Biochemist: The target is an acyl carrier protein from an unclassified Streptomyces: MTMIANIDDLRAQIAGALEVEPEEVADEAHFTEELDFDSLMLLEVATRVEKKYGIPVDDVLVSGAQSLAELHAFVVSKTADESAA

The starting antibody Fv, numbered sequentially along each chain, is: VH: DVQLQESGPSLVKPSQTLSLTCSVTGDSITIFGLSWIRKFPGNRLEYMGYVRFDGKTYYNPSLKSRISITRDTSKNQYYLDLNSVTTEDTATYYCANLATGYWGQGTLVTVSA VL: DIVLTQSPATLSVTPGNSVSLSCRASQSIGINLHWYQQKSHESPRLLIKFGDFLQSGIPSRFSGSGSGTDFTLSINSVETEDFGMYFCQQTHSKNLTFGGGTKLEIK

Predicted complex (target, then binder):
């Protein structure tokens, strides 16, 4: 299991939820205002993050991340205690 | 544009239930859930709790015995009930989506005999 | 509960000067620290998420730094519209908490 999240893996998860190509998910694109995320898409992303990184779905949703860049920083921060990275 | 607006009584007597409504316009706000926060005299902010888009709730343990947060998705409204209020519950009450940073205008509720 | 201690409680500054506001957490919260501004008779306005992510529409004179327990909000060349209250807020735990605030006022 990877201790440090790869931003391109997260991009692929988001793109999968949106049914778009990963290249269409810019790092700073706002999930709800630019990418048209709905509640089920955000829950799907949070569920995939929990499955891969062990971060509870509630923690992902409470984080308030609204872009790939913010989500990646959040995930890295949550996993840093184990890797010292 | 997303807008949140609190409504309800401005004066509540001790021992009564404080009941507030948050009306939301705009579809995007409902996907993150809705939080209630209050600001006491002296500028102290207290997180009260949230209700998620799927109905799951979390309550501040200091309020857990007295608080209920509910929603009516058909009306796009969210509700706060705080039971057995005292003068210490006098505050400005806000609803907010903390993920997006959209807050309502706030409503002052005074608890006085 | 995670206690957020903001200092100073009040900061007096002449417009044009730069300031730094401190928020210290009672335990490590990683980067899960966010900054709000609240002017008189207004709702809180989100400035920065996750320690250093400047929000859309917020002037570039605002910046954030820090991780773990010590966080700083910096305002380069304070403008008259910047006066008001500043709060930090954490999302490390579901029991979200706010700092006590720093009042930024004209000197």
């Amino acid at each position: 299991m990877t201790m440090i999240a790869n931003i391109d893996d997260l991009r692929a998860q988001i793109a999968g939820a949106l049914e778009v190509e990963p290249e269409e998910v810019a790092d700073e694109a706002h999930f709800t205002e630019e990418l048209d995320f709905d509640s089920l898409m955000l829950l799907e992303v949070a569920t995939r993050v929990e499955k891969k990184y062990g971060i509870p779905v509630d923690d992902v949703l409470v984080s308030g991340a609204q872009s790939l860049a913010e989500l990646h920083a959040f995930v890295v921060s949550k996993t840093a205690d184990e890797s010292a990275a | 544009d997303v807008q949140l607006q609190e409504s309800g009584p401005s004066l509540v007597k001790p021992s009564q239930t404080l009941s507030l409504t948050c009306s939301v316009t705009g579809d995007s706000i409902t996907i993150f859930g809705l939080s209630w926060i209050r600001k006491f005299p002296g500028n102290r902010l207290e997180y009260m709790g949230y209700v998620r888009f799927d109905g799951k709730t979390y309550y501040n343990p200091s309020l857990k015995s007295r608080i209920s947060i509910t929603r009516d998705t058909s009306k796009n409204q969210y509700y706060l009930d705080l039971n057995s209020v005292t003068t210490e519950d006098t505050a400005t009450y806000y609803c907010a989506n903390l993920a997006t940073g959209y807050w309502g205008q706030g409503t002052l509720v005074t608890v006085s005999a | 509960d995670i206690v957020l201690t903001q200092s100073p409680a009040t900061l007096s500054v002449t417009p044009g000067n730069s300031v730094s506001l401190s928020c210290r957490a009672s335990q490590s919260i990683g980067i899960n620290l966010h900054w709000y501004q609240q002017k008189s008779h207004e709702s809180p306005r989100l400035l920065i998420k996750f320690g250093d992510f400047l929000q859309s529409g917020i002037p570039s004179r605002f910046s954030g730094s820090g991780s773990g327990t010590d966080f700083t909000l910096s305002i380069n060349s304070v403008e008259t519209e910047d006066f008001g209250m500043y709060f930090c807020q954490q999302t490390h735990s579901k029991n979200l908490t706010f700092g006590g605030g720093t009042k930024l006022e004209i000197k």

Structural biologist: All the structures and binding effects here come from computation, not measurement.

Biochemist: How does heavy L98->Q + light K94->R alter recognition of the target?

Structural biologist: Predicted recognition worsens. In CDR-H3, L98 has no stable contact, while K94 in CDR-L3 rests against target D58. The candidate has no reliable pose, and neither mutation can be blamed individually.

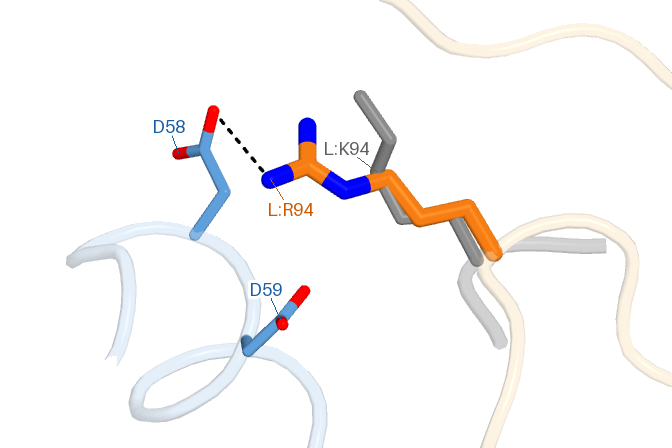
Light K94->R near target D58 and D59, with the old side chain gray, the new orange and target residues blue. Throughout, dashed lines are the polar contacts of just the one model drawn; the text follows the consensus of the predictions, so the two can differ.

Biochemist: Is heavy S28->K predicted to improve on the starting design?

Structural biologist: No, it's roughly equal. This CDR-H1 serine makes no lasting contact, and lysine only grazes target T32. Heavy F32 also loses target Q66. We keep serine.

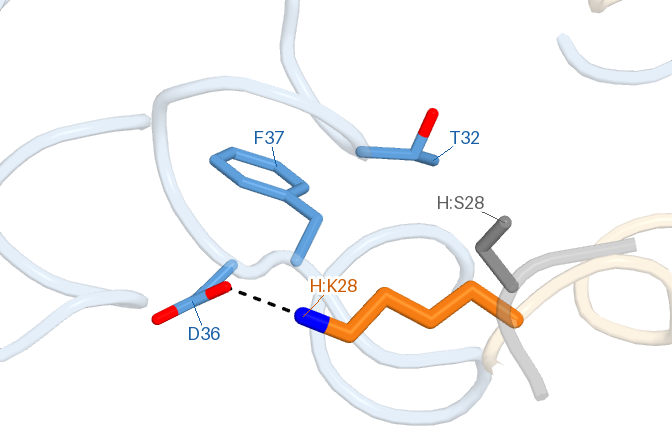
Heavy S28->K near target T32, D36 and F37.

Biochemist: Before I order light F53->M, does it hurt binding?

Structural biologist: Yes, predicted binding suffers badly. The CDR-L2 ring lies against target helix residues A69, E70 and A73, whereas methionine gives no dependable pose. A flat, rigid ring probably covers those small alanines better than a flexible chain.

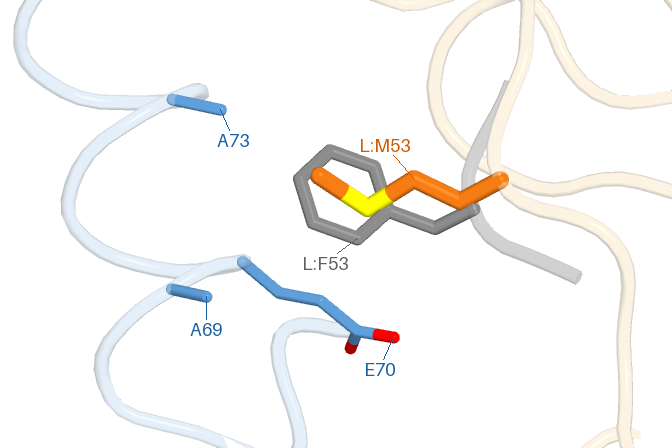
Light F53->M near target A69, E70 and A73.

Biochemist: Would binding be better or worse after heavy R52->I + light Q55->N?

Structural biologist: Neither, it should be similar. R52 in CDR-H2 forms a salt bridge with target D58 and packs against L61; isoleucine merely brushes target S39. In CDR-L2, the faint contact with target E70 disappears. The pose changes, which may offset the lost bridge. Neither mutation stays.

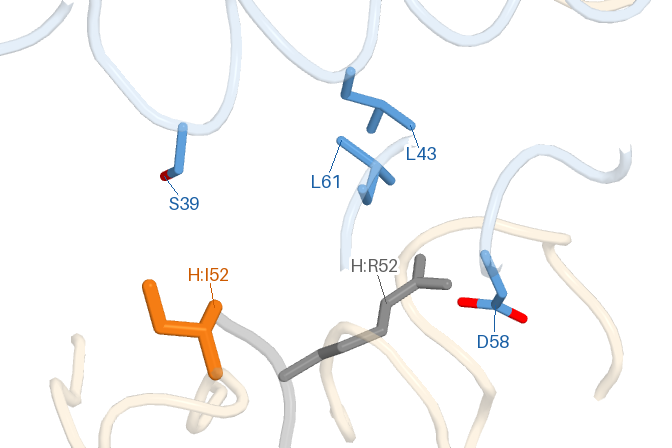
Heavy R52->I near target S39, D58 and L61.

Biochemist: What does heavy R52->N alone do to recognition?

Structural biologist: It worsens in the prediction, with no convincing pose. Short, neutral asparagine cannot reproduce the bridge to target D58. That may matter in the original pose, although the isoleucine candidate manages without it in another.

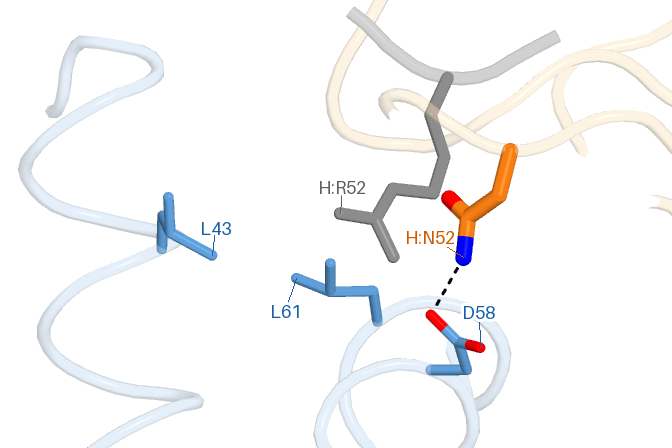
Heavy R52->N near target L43, D58 and L61.

Biochemist: Is heavy R52->Y + light F53->W + light H92->Y a predicted improvement?

Structural biologist: No, a step backward. It removes the charge facing target D58, enlarges the ring against target A73, and replaces a CDR-L3 histidine that skims target K78. With the pose uncertain, I can't separate their effects.

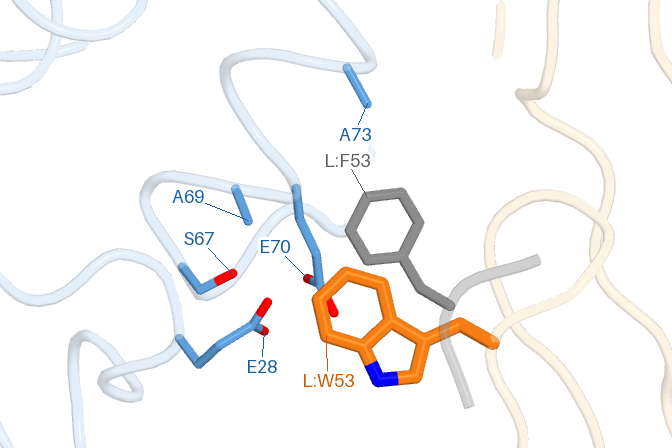
Light F53->W near target A69, E70 and A73.

Biochemist: Does light K49->N + light F53->I hurt binding?

Structural biologist: Yes, severely, by prediction, and no trustworthy pose emerges. Framework K49 forms a salt bridge with target E70 and a hydrogen bond to the target G64 backbone. Asparagine lacks its reach and charge, while isoleucine removes the ring that also meets E70. Either loss could contribute.

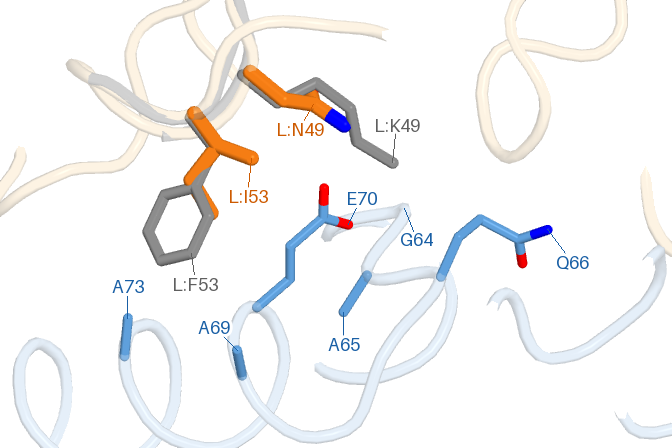
Light K49->N + light F53->I, overlaid on the earlier pose, near target G64, E70 and A73.

Biochemist: Better or worse with heavy I31->Y?

Structural biologist: Worse, the prediction suggests. I31 in CDR-H1 nestles among target T32, D38, S39 and L42. Tyrosine leaves the pose unresolved, perhaps because it is too bulky there.

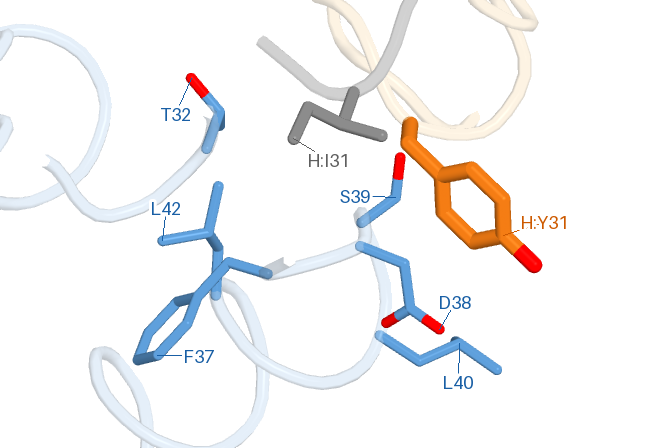
Heavy I31->Y, overlaid on the earlier pose, near target T32, D38, S39 and L42.

Biochemist: How does heavy T100->N + light Q55->A + light T91->S affect recognition?

Structural biologist: Predicted recognition worsens sharply, without a reliable pose. T100 in CDR-H3 only grazes target Q66, as Q55 does target E70, and T91 in CDR-L3 does target V62 and S63. Such faint contacts don't explain the drop.

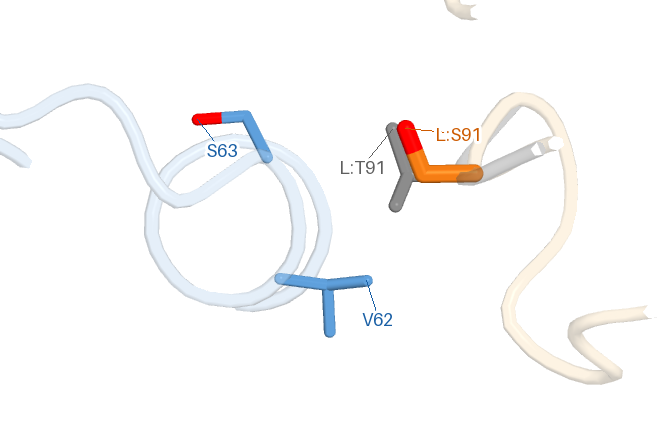
Light T91->S, overlaid on the earlier pose, near target V62 and S63.

Biochemist: Is heavy I31->L + heavy R52->K + light F53->T expected to beat the current lead?

Structural biologist: No, it's a large step backward, with no credible pose. Leucine reshapes the side chain against target L42, lysine keeps the charge facing target D58 but changes its geometry, and threonine removes the ring over target A73. No single culprit is isolated.

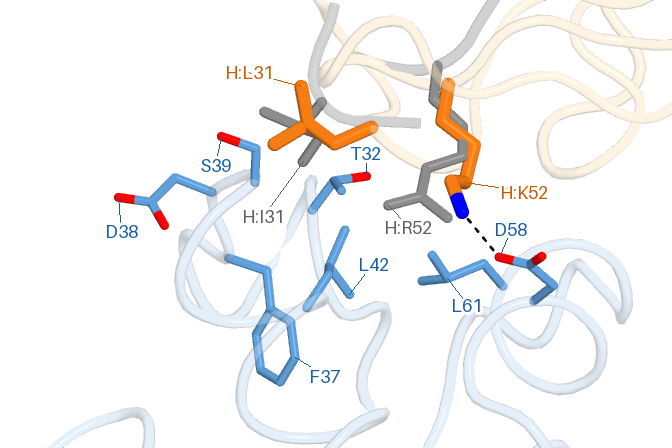
Heavy I31->L + heavy R52->K near target S39, L42 and D58.

Biochemist: Would ordering light K49->H cost us binding?

Structural biologist: Yes, a great deal of predicted binding, and the pose becomes uncertain. Like asparagine, histidine is shorter than lysine and mostly neutral, so it probably cannot engage both target E70 and the G64 backbone.

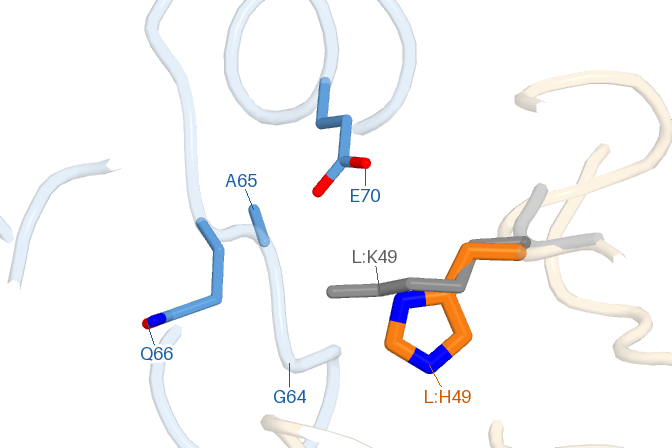
Light K49->H, overlaid on the earlier pose, near target G64 and E70.

Biochemist: Does the antibody bind better or worse after heavy F53->L?

Structural biologist: Far worse, as modelled. This CDR-H2 phenylalanine packs against target S39, and leucine yields no settled pose. Ring shape may matter, though that contact hardly explains so large a loss.

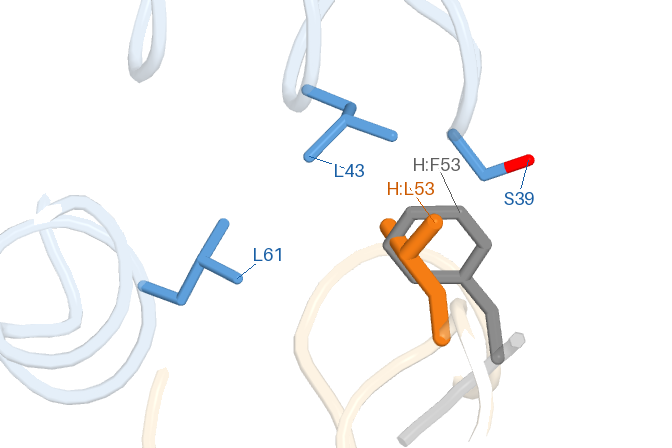
Heavy F53->L near target S39, L43 and L61.

Biochemist: How does light N32->L + light S93->T + light K94->R change recognition?

Structural biologist: Predicted recognition improves, making this the current lead. In CDR-L1, N32 meets target F74; leucine also reaches S77 and K78, plausibly suiting the ring and lysine's hydrocarbon stem. R94 keeps lysine's packing and adds salt bridges to target D58 and D59, while its neighbour at 93 stays out of contact. Heavy Y50 gains a hydrogen bond to target D58, and heavy I31 loses target D38. The credit belongs to the combination.

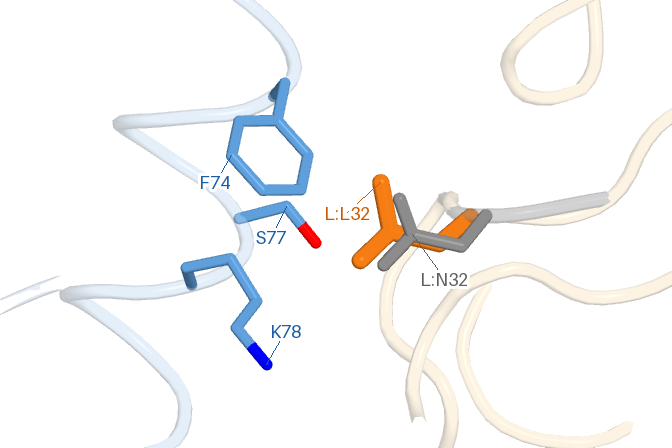
Light N32->L near target F74, S77 and K78.

Biochemist: Is heavy Y50->I + light L96->N a predicted improvement on that lead?

Structural biologist: Yes, and both carry forward. In CDR-H2, isoleucine keeps tyrosine's packing on target V62 but gives up the D58 hydrogen bond. In CDR-L3, asparagine loses leucine's contact with V62. Heavy F53 gains target L61, while heavy K56 and light R94 lose their bridges to D58. These contacts don't readily explain the gain.

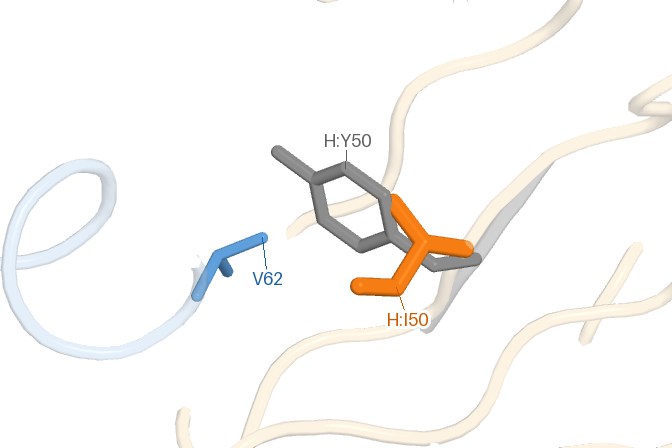
Heavy Y50->I near target V62, with the old binder overlaid on the new pose.

Biochemist: Before I order heavy L98->Q on this background, does it hurt?

Structural biologist: No, it is predicted to help, and joins the current lead. Where leucine has no stable contact, glutamine packs against target V62 and hydrogen-bonds to its backbone, probably anchoring that helix. Heavy I31, F32 and R52 gain packing on target T32, G64 and V62, respectively. The same mutation is in our first candidate, which fares worse, so context seems to matter.

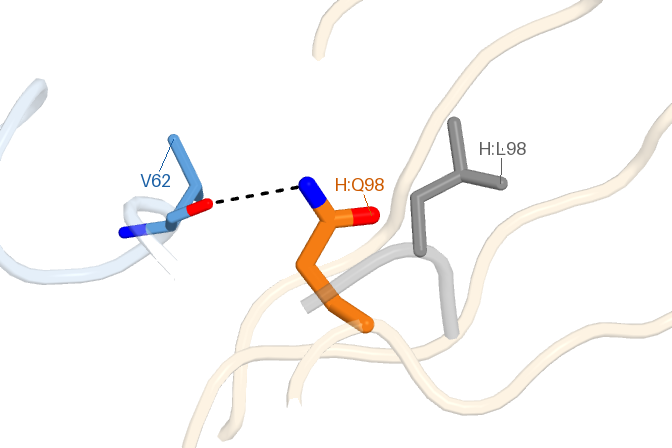
Heavy L98->Q near target V62.

Biochemist: Better or worse after heavy K56->I?

Structural biologist: Neither, predicted binding is similar. In the current lead this CDR-H2 lysine again bridges to target D58, while isoleucine makes no lasting contact. Heavy R52 and light R94 also pair with D58, perhaps making it redundant. Lysine stays.

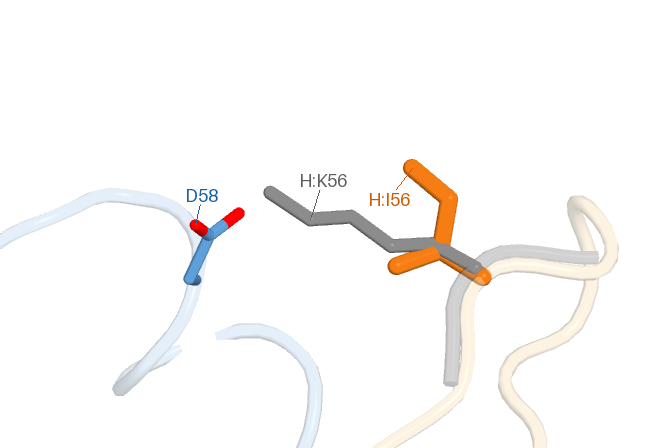
Heavy K56->I near target D58.

Biochemist: How does the reversion heavy I50->Y alter recognition?

Structural biologist: Predicted recognition worsens, so isoleucine stays. Tyrosine still meets target V62, but heavy Q98 loses its backbone hydrogen bond, heavy F32 loses target G64, and light L32 loses target S77. The larger ring may keep its neighbours from settling.

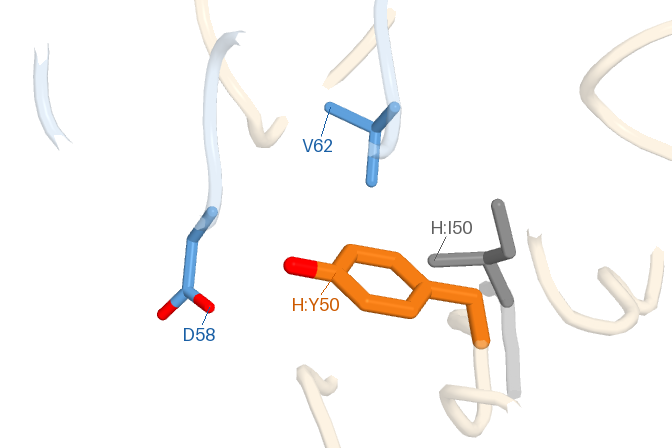
Heavy I50->Y near target D58 and V62.

Biochemist: Which design comes out best overall?

Structural biologist: The one with heavy Y50->I + heavy L98->Q + light N32->L + light S93->T + light K94->R + light L96->N. It has a confidently modelled interface and far better predicted binding than the start: VH: DVQLQESGPSLVKPSQTLSLTCSVTGDSITIFGLSWIRKFPGNRLEYMGIVRFDGKTYYNPSLKSRISITRDTSKNQYYLDLNSVTTEDTATYYCANQATGYWGQGTLVTVSA VL: DIVLTQSPATLSVTPGNSVSLSCRASQSIGILLHWYQQKSHESPRLLIKFGDFLQSGIPSRFSGSGSGTDFTLSINSVETEDFGMYFCQQTHTRNNTFGGGTKLEIK

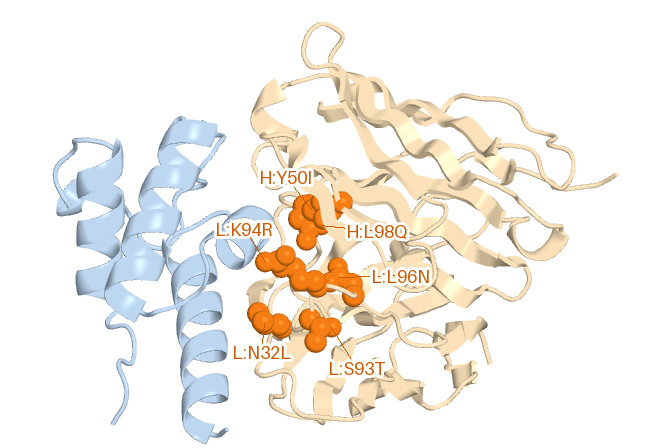
The final complex, with the target pale blue, the binder pale orange and side chains that differ from the start as orange spheres.

Biochemist: So what does this target want from a binder?

Structural biologist: The predictions favor long, positive side chains facing its acids: light K49 at E70, and heavy R52 and light R94 around D58 and D59. Heavy K56 appears dispensable. Around target V62, they favor compact hydrophobic packing from heavy I50 and a backbone hydrogen bond from heavy Q98.

Along the target helix from A69 to K78, they favor aromatic light F50 and F53 with aliphatic light I31 and L32. Near target S39, L42 and L61, they favor aliphatic heavy I31 and aromatic heavy F32 and F53.

They argue against shortening or neutralising light K49, replacing either chain's F53 with a nonaromatic residue, and putting bulky tyrosine at heavy 31 or, in the final background, heavy 50.